The target is a PepSY domain-containing protein from Alphaproteobacteria, and the sequence used may represent a single domain of it.

Target sequence: MKVFATALLLFFAATGLASANCLSQAEARAVVASGQAQPLGAVAGQAGGEIIKAQLCRQGGGYVYVLSVLKNGQVTNVTVNANR

Starting sequence of the 75-residue minibinder: MSEEELVKALVRFLERAFGGKLPSSPEEFLSRVREFERRVGRSFSEKARRKIEEFAENIVPLGATLEEAENFVLN

Predicted structure:
């Protein structure tokens, strides 16, 4: 849990949960490279602000990006669809 | 030159080097950043370098664009 938990903890610091269905960096790279999910650049316009963290996660048999977005000095989480 | 201007110059260098698409490899991305530093004769500050490395490791593999790179490093 040290390496993955550190990255996930920054994402989940407010919740204190290790969410079950987000991919590791290596898994996410493989999923995007194989065309199973849209690349982040294809959907990044939906963020509505500056992306400061991104993680690819499984949801409902598909994929989503869970983004941390800085806008007006505030960080919010934005979920965008990553399905092909 | 300010560091903001240095970051913007890096983005233009990377756009020319990669043809408008970033690699998915953190190592390839960072190699070009180091090449840029050598060519301009100036290194990024430790703060900016950490943001560049974080972007390379965590965002580049997801298929990011250069607009995401500039925004991430400057903020």
């Amino acid at each position: 849990m040290k390496v993955f938990a550190t990255a996930l903890l920054l994402f989940f610091a407010a919740t204190g949960l290790a969410s079950a269905n987000c991919l590791s960096q290596a898994e996410a790279r493989a999923v995007v490279a194989s065309g199973q999910a849209q690349p982040l650049g294809a959907v990044a316009g939906q963020a509505g602000g500056e992306i400061i963290k991104a993680q690819l996660c499984r949801q409902g048999g598909g994929y989503v990006y869970v983004l941390s977005v800085l806008k007006n000095g505030q960080v919010t989480n934005v979920t965008v669809n990553a399905n092909r | 030159m300010s560091e903001e201007e240095l970051v913007k110059a890096l983005v233009r260098f990377l756009e020319r080097a990669f043809g408008g698409k970033l690699p998915s490899s953190p190592e390839e991305f960072l190699s070009r950043v180091r090449e840029f530093e050598r060519r301009v004769g100036r290194s990024f500050s430790e703060k900016a370098r950490r943001k560049i490395e974080e972007f390379a490791e965590n965002i580049v593999p997801l298929g990011a664009t250069l607009e995401e790179a500039e925004n991430f490093v400057l903020n």

The site on the target comprises helical residues Q25, A28, R29, V32, L40, G41 and A44, strand residues E50, I51, I52, A54, Q55, L56 and Y65, and loop residue P39. The binder meets it mainly through helices 3 and 4 and the loop between them. All structures and effects on binding described here come from computation, not experiment. Each candidate carries one mutation of the parent, the best design up to that point, and is compared with it.

The first candidate carries A69F, which enlarges a helix 4 alanine that has no stable contact with the target. The A69F variant is predicted to bind more strongly and becomes the parent. The phenylalanine makes no stable contact either, so the interface does not explain the gain; better packing within the binder is one possibility.

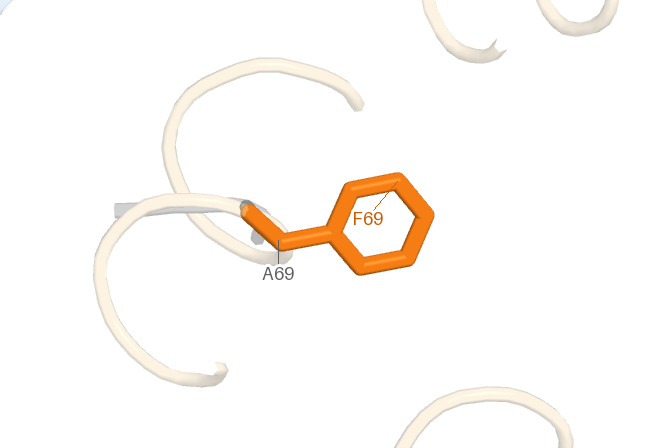
A69F is shown with the old side chain gray and the new one orange, and no target residue (blue in close-ups) is near enough to be drawn. Throughout, dashed lines are the polar contacts of just the one model drawn; the discussion ignores those that don't recur across predictions.

R32K exchanges one basic residue for another in helix 2, where the arginine does not steadily engage the target. The computed affinity conferred by R32K roughly equals that of the parent, which is retained. The lysine is likewise unengaged, consistent with a conservative change outside the interface.

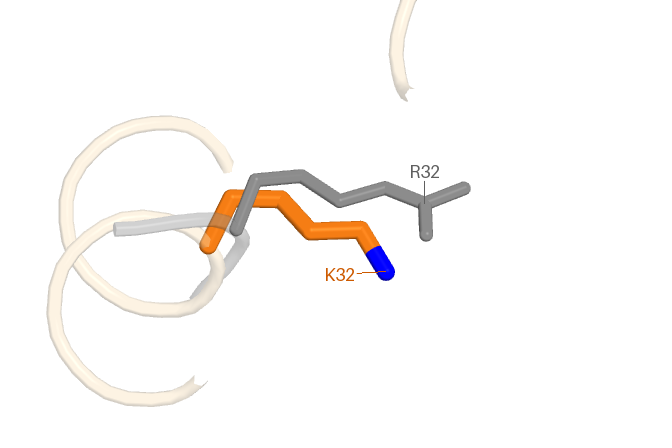
R32K is shown, with no target residue close enough to appear.

E68D shortens a helix 4 glutamate that rests against target A44. It would seem from the prediction that E68D leaves affinity for the target lower, and the mutation is dropped. The aspartate only grazes target G41 and A44. Because the charge is unchanged, lost reach is the likely cause.

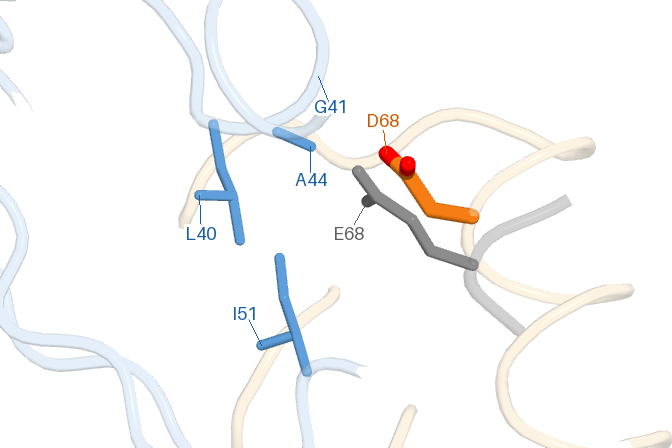
E68D is shown with target L40, G41, A44 and I51.

Binder V60, in helix 3, has no persistent partner on the target. Consider V60A, which tends to improve modelled binding and is carried forward. The alanine also lacks a partner, but binder L62 gains a contact with target A28. A smaller residue that favors helices may let this end of helix 3 settle more closely against the site.

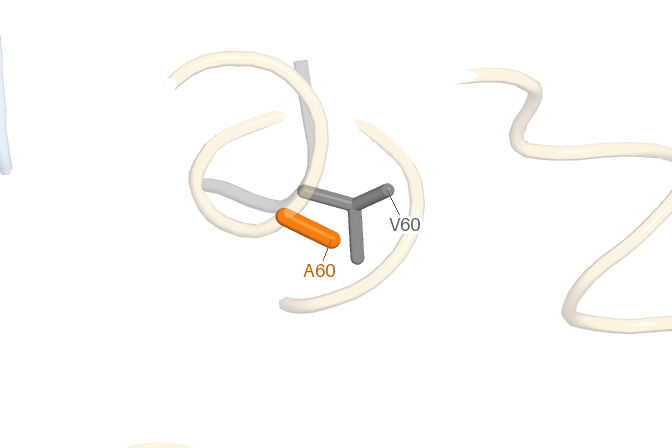
V60A is shown, with no target residue within drawing distance.

P61E puts an acid in place of the helix 3 proline that lies against target R29. If P61E is applied to the binder, binding is expected to go down sharply, so the parent stands. The variant cannot be placed reliably on the target. Although glutamate could in principle pair with arginine, the compact ring or restricted backbone of proline appears to matter more.

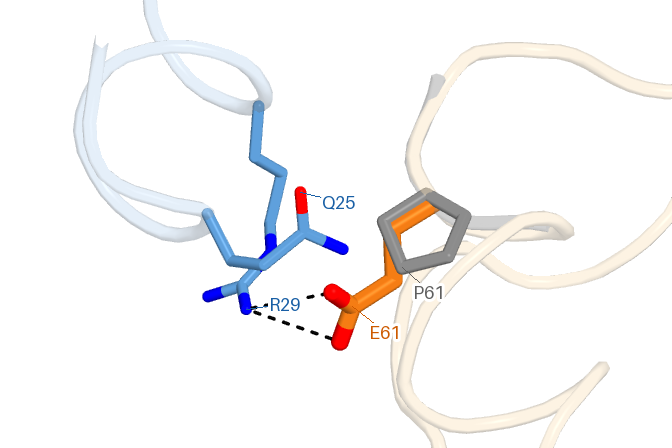
P61E is shown with target Q25 and R29.

G63V adds a branched side chain to the binder loop glycine whose backbone hydrogen-bonds to the backbone of target G41. The G63V variant is predicted to bind far less strongly and is discarded. No well-defined complex emerges. Glycine permits tight turns and close backbone approach, and valine plausibly obstructs one or both.

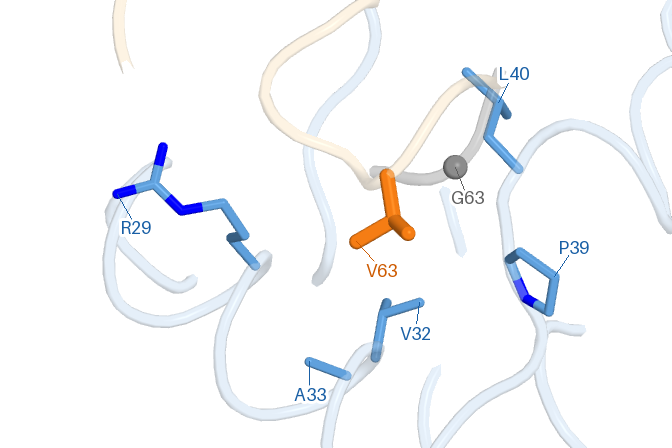
G63V is shown with target R29, V32, A33, P39 and L40.

P61Q replaces the proline that contacts target R29 with a neutral, polar residue. The predicted affinity conferred by P61Q trails that of the parent by a wide margin, and the parent is kept. The binding mode is uncertain, leaving no contacts to interpret. The resemblance to P61E points to loss of the proline, more than to added charge, as the cause.

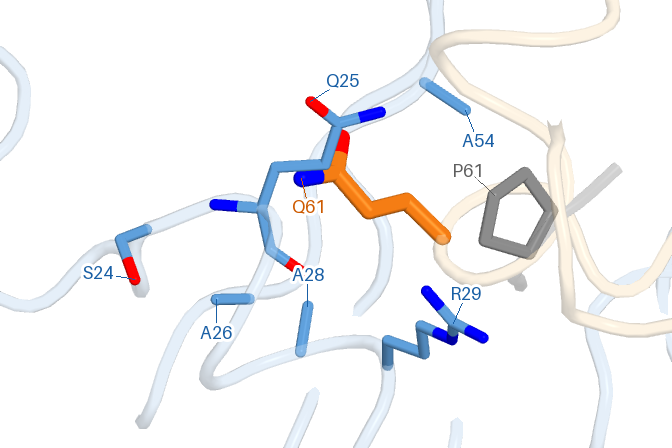
P61Q is overlaid on the parent's pose, with target S24, Q25, A26, A28, R29 and A54.

S25W places a large aromatic residue at a binder loop position where serine only brushes target R29. It would seem that S25W leaves computed affinity about where it was, and it is not adopted. The tryptophan lies against R29 and binder N75 gains a hydrogen bond to target E50, while binder S24 loses its hydrogen bond to R29. These changes may offset one another.

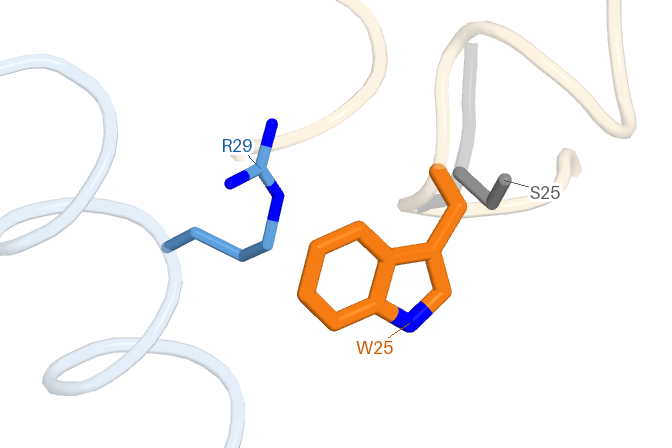
S25W is shown with target R29.

Binder A64, in the loop between helices 3 and 4, makes marginal contact with target L40 and G41. Consider A64R, which tends to worsen predicted binding greatly and is rejected. No dependable arrangement of the two proteins is obtained. A long, charged side chain is probably hard to accommodate beside this largely nonpolar patch.

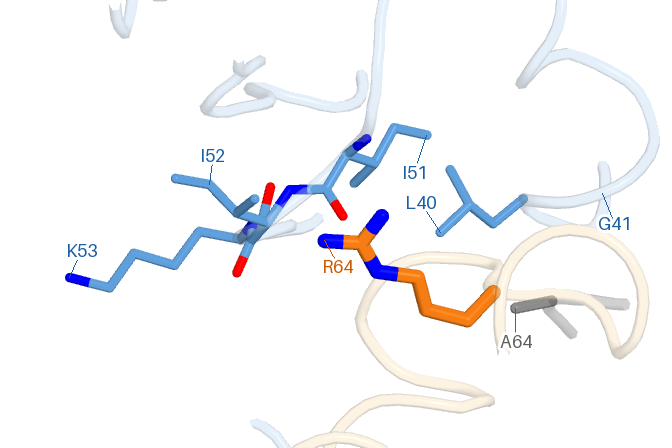
A64R is overlaid on the parent's pose, with target L40, G41, I51, I52 and K53.

E68M replaces the glutamate lying against target A44 with a nonpolar residue of similar length. If E68M is applied to the binder, binding is expected to go up, and this candidate becomes the parent. The methionine keeps the A44 contact and also reaches target L40, while binder N75 gains a hydrogen bond to target E50. Taken with E68D, this suggests that the position benefits from both length and hydrophobicity.

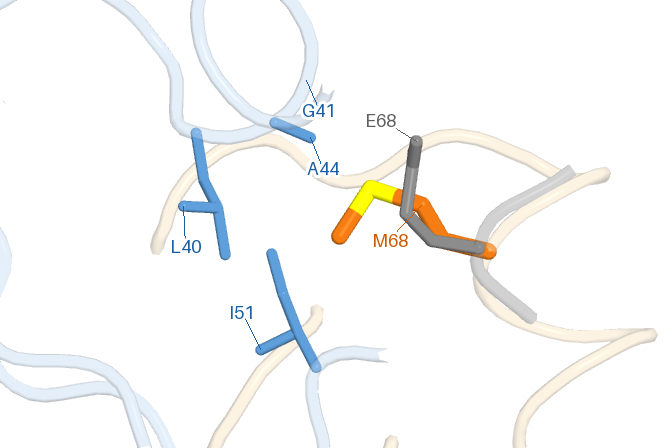
E68M is shown with target L40, G41, A44 and I51.

P61Q is now tested in the parent containing M68, where the proline still rests on target R29. The P61Q variant probably binds less strongly, according to the computation, and is set aside. In this background the glutamine lies against R29 and hydrogen-bonds to it, and binder I59 gains contact with target I52. However, binder E57 loses its backbone hydrogen bond to target Q25, and binder N75 loses both its hydrogen bond and its packing with target E50. The proline may therefore help to position the wider interface.

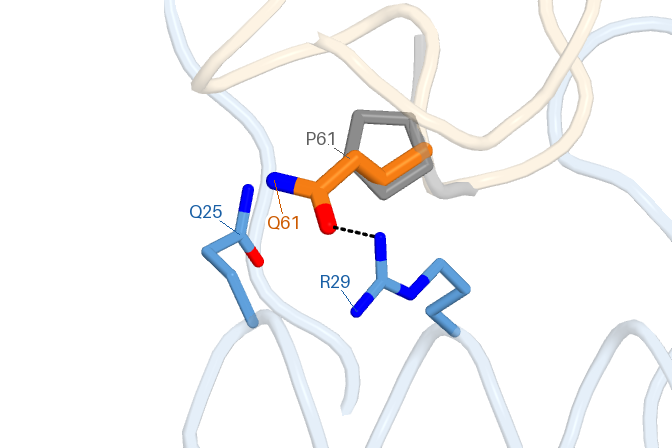
P61Q is shown in the M68 background with target Q25 and R29.

F72Y adds a hydroxyl to a helix 4 phenylalanine that sits against target I52 and makes a backbone hydrogen bond to target E50. The modelled affinity conferred by F72Y about equals that of the parent, so F72 stays. The tyrosine preserves the I52 contact, although the hydrogen bond from binder N75 to E50 is lost. The ring common to both residues seems to be what counts.

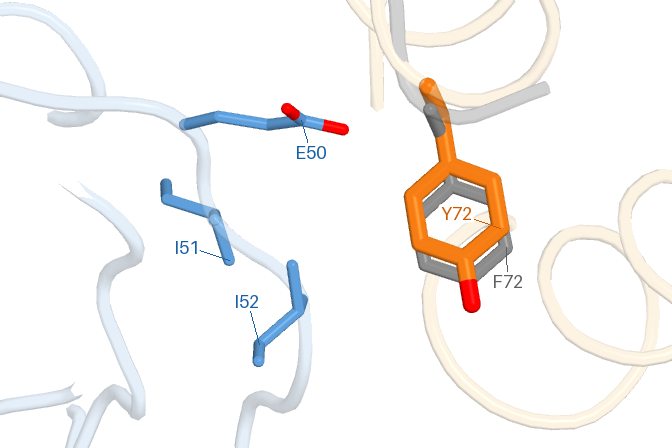
F72Y is shown with target E50, I51 and I52.

S24H alters a binder loop serine that both touches and hydrogen-bonds to target R29. It would seem that S24H leaves predicted affinity essentially where it was, and the parent is unchanged. The histidine contacts target R29 and A33 and makes a backbone hydrogen bond to R29. Either residue can thus engage the arginine, which may account for the tolerance.

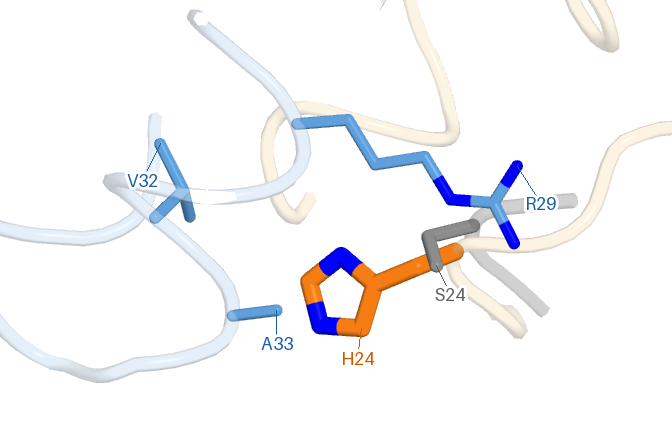
S24H is shown with target R29, V32 and A33.

Binder L62, in helix 3, nestles among target A28, L40, A54 and Y65, and its backbone hydrogen-bonds to that of L40. Consider L62K, which tends to worsen computed binding severely and is not kept. The variant has no convincing placement on the target. The likely reason is the cost of burying a charged amine in a hydrophobic pocket.

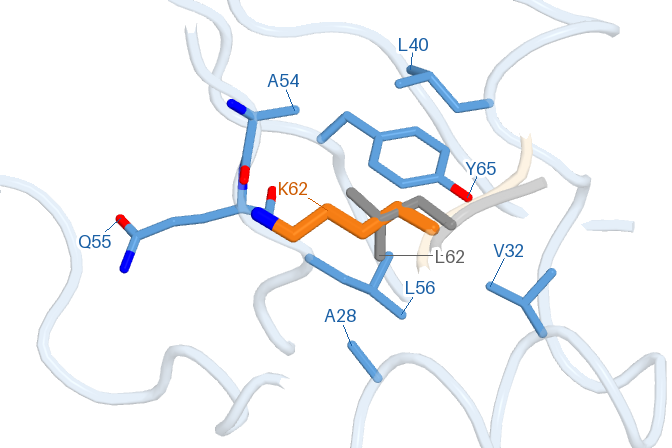
L62K is overlaid on the parent's pose, with target A28, V32, L40, A54, Q55, L56 and Y65.

I59V trims one carbon from a helix 3 isoleucine in light contact with target L40, I51 and I52. If I59V is applied to the binder, binding is predicted to fall steeply, so I59 is retained. The valine grazes only L40, and binder S24 gains a backbone hydrogen bond to target R29. Isoleucine may fill space beside the target strand, but such faint contacts do not fully explain the size of the loss.

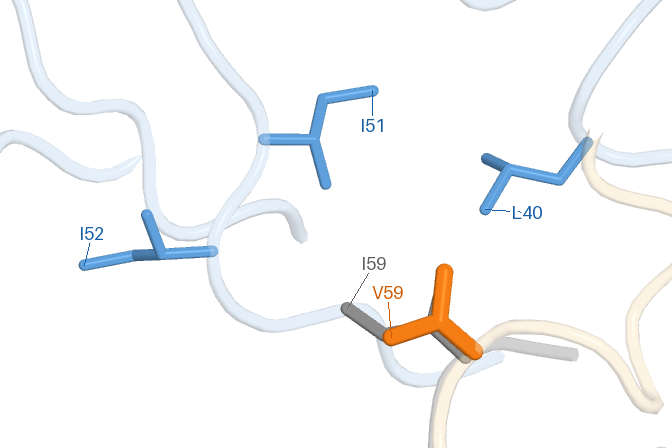
I59V is shown with target L40, I51 and I52.

L62I substitutes an isomer for the leucine held among target A28, L40, A54 and Y65. The L62I variant is expected to bind much less strongly and is dropped. The isoleucine keeps all of these partners and the backbone hydrogen bond to L40, while binder S24 loses its hydrogen bond to target R29. The contacts reveal little about so large an effect. Branching next to the backbone may fit the pocket or the helix less well.

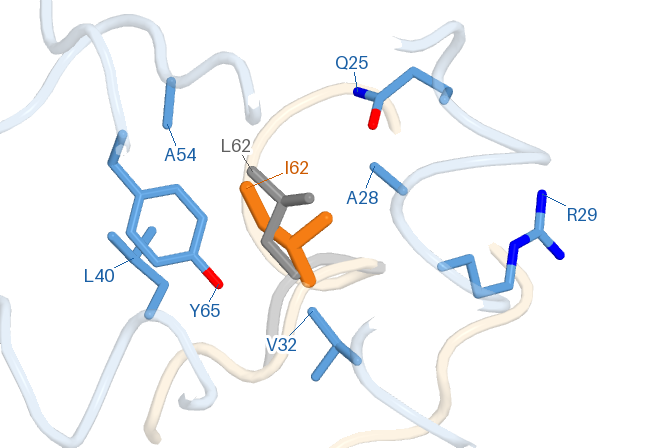
L62I is shown with target Q25, A28, R29, V32, L40, A54 and Y65.

L66P introduces proline at the start of helix 4, replacing a leucine with no lasting target contact. The predicted affinity conferred by L66P exceeds that of the parent, and the mutation is kept. The proline has no lasting contact either, but binder T65 comes to rest on target G41, while binder N75 loses its hydrogen bond and packing with target E50. Proline is often well tolerated in the first turn of a helix, and here it may steady the adjoining loop.

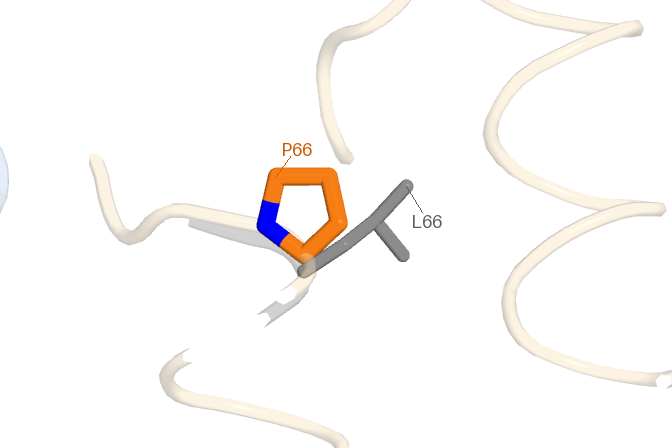
L66P is shown, with no target residue near enough to be included.

The best design overall combines A69F, V60A, E68M and L66P. It is predicted to bind far more strongly than the starting design, and its interface is modelled with confidence.

Final sequence: MSEEELVKALVRFLERAFGGKLPSSPEEFLSRVREFERRVGRSFSEKARRKIEEFAENIAPLGATPEMFENFVLN

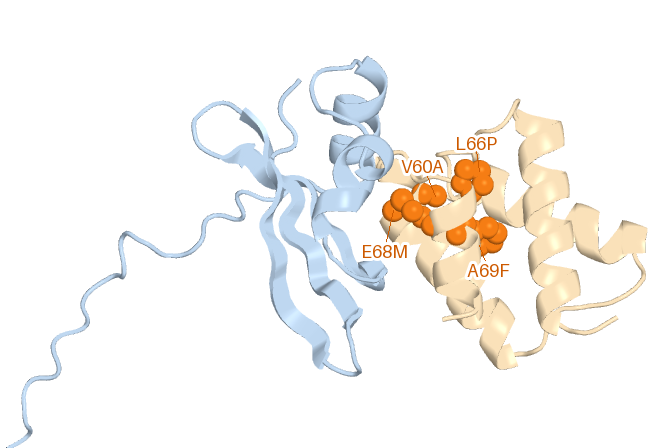
The final complex is shown with the target pale blue, the binder pale orange and the side chains that differ from the start as orange spheres.

For this target, the predictions favor an interface centered on binder positions 59 to 68. Leucine is preferred at 62, where it meets target L40, A54 and Y65; neither lysine nor the closely related isoleucine substitutes for it. Proline at 61 lies against target Q25 and R29, and the backbones of binder L62 and G63 hydrogen-bond to those of target L40 and G41. Around this core, the predictions favor glycine at 63, a small residue at 64, isoleucine over valine at 59 and a long nonpolar side chain at 68 to cover target L40 and A44.

At the edges, either phenylalanine or tyrosine at binder position 72 serves against target I52, and positions 24 and 25 accept larger residues near target R29 without clear benefit. Contact between binder N75 and target E50 appears dispensable. Alanine at 60, proline at 66 and phenylalanine at 69 each improve predicted binding without steadily touching the target, so residues that support the interface also deserve attention. The changes to avoid, by these predictions, are polar replacements for proline at 61, charge or branching next to the backbone at 62, bulk at 63 or 64, and shorter side chains at 59 or 68.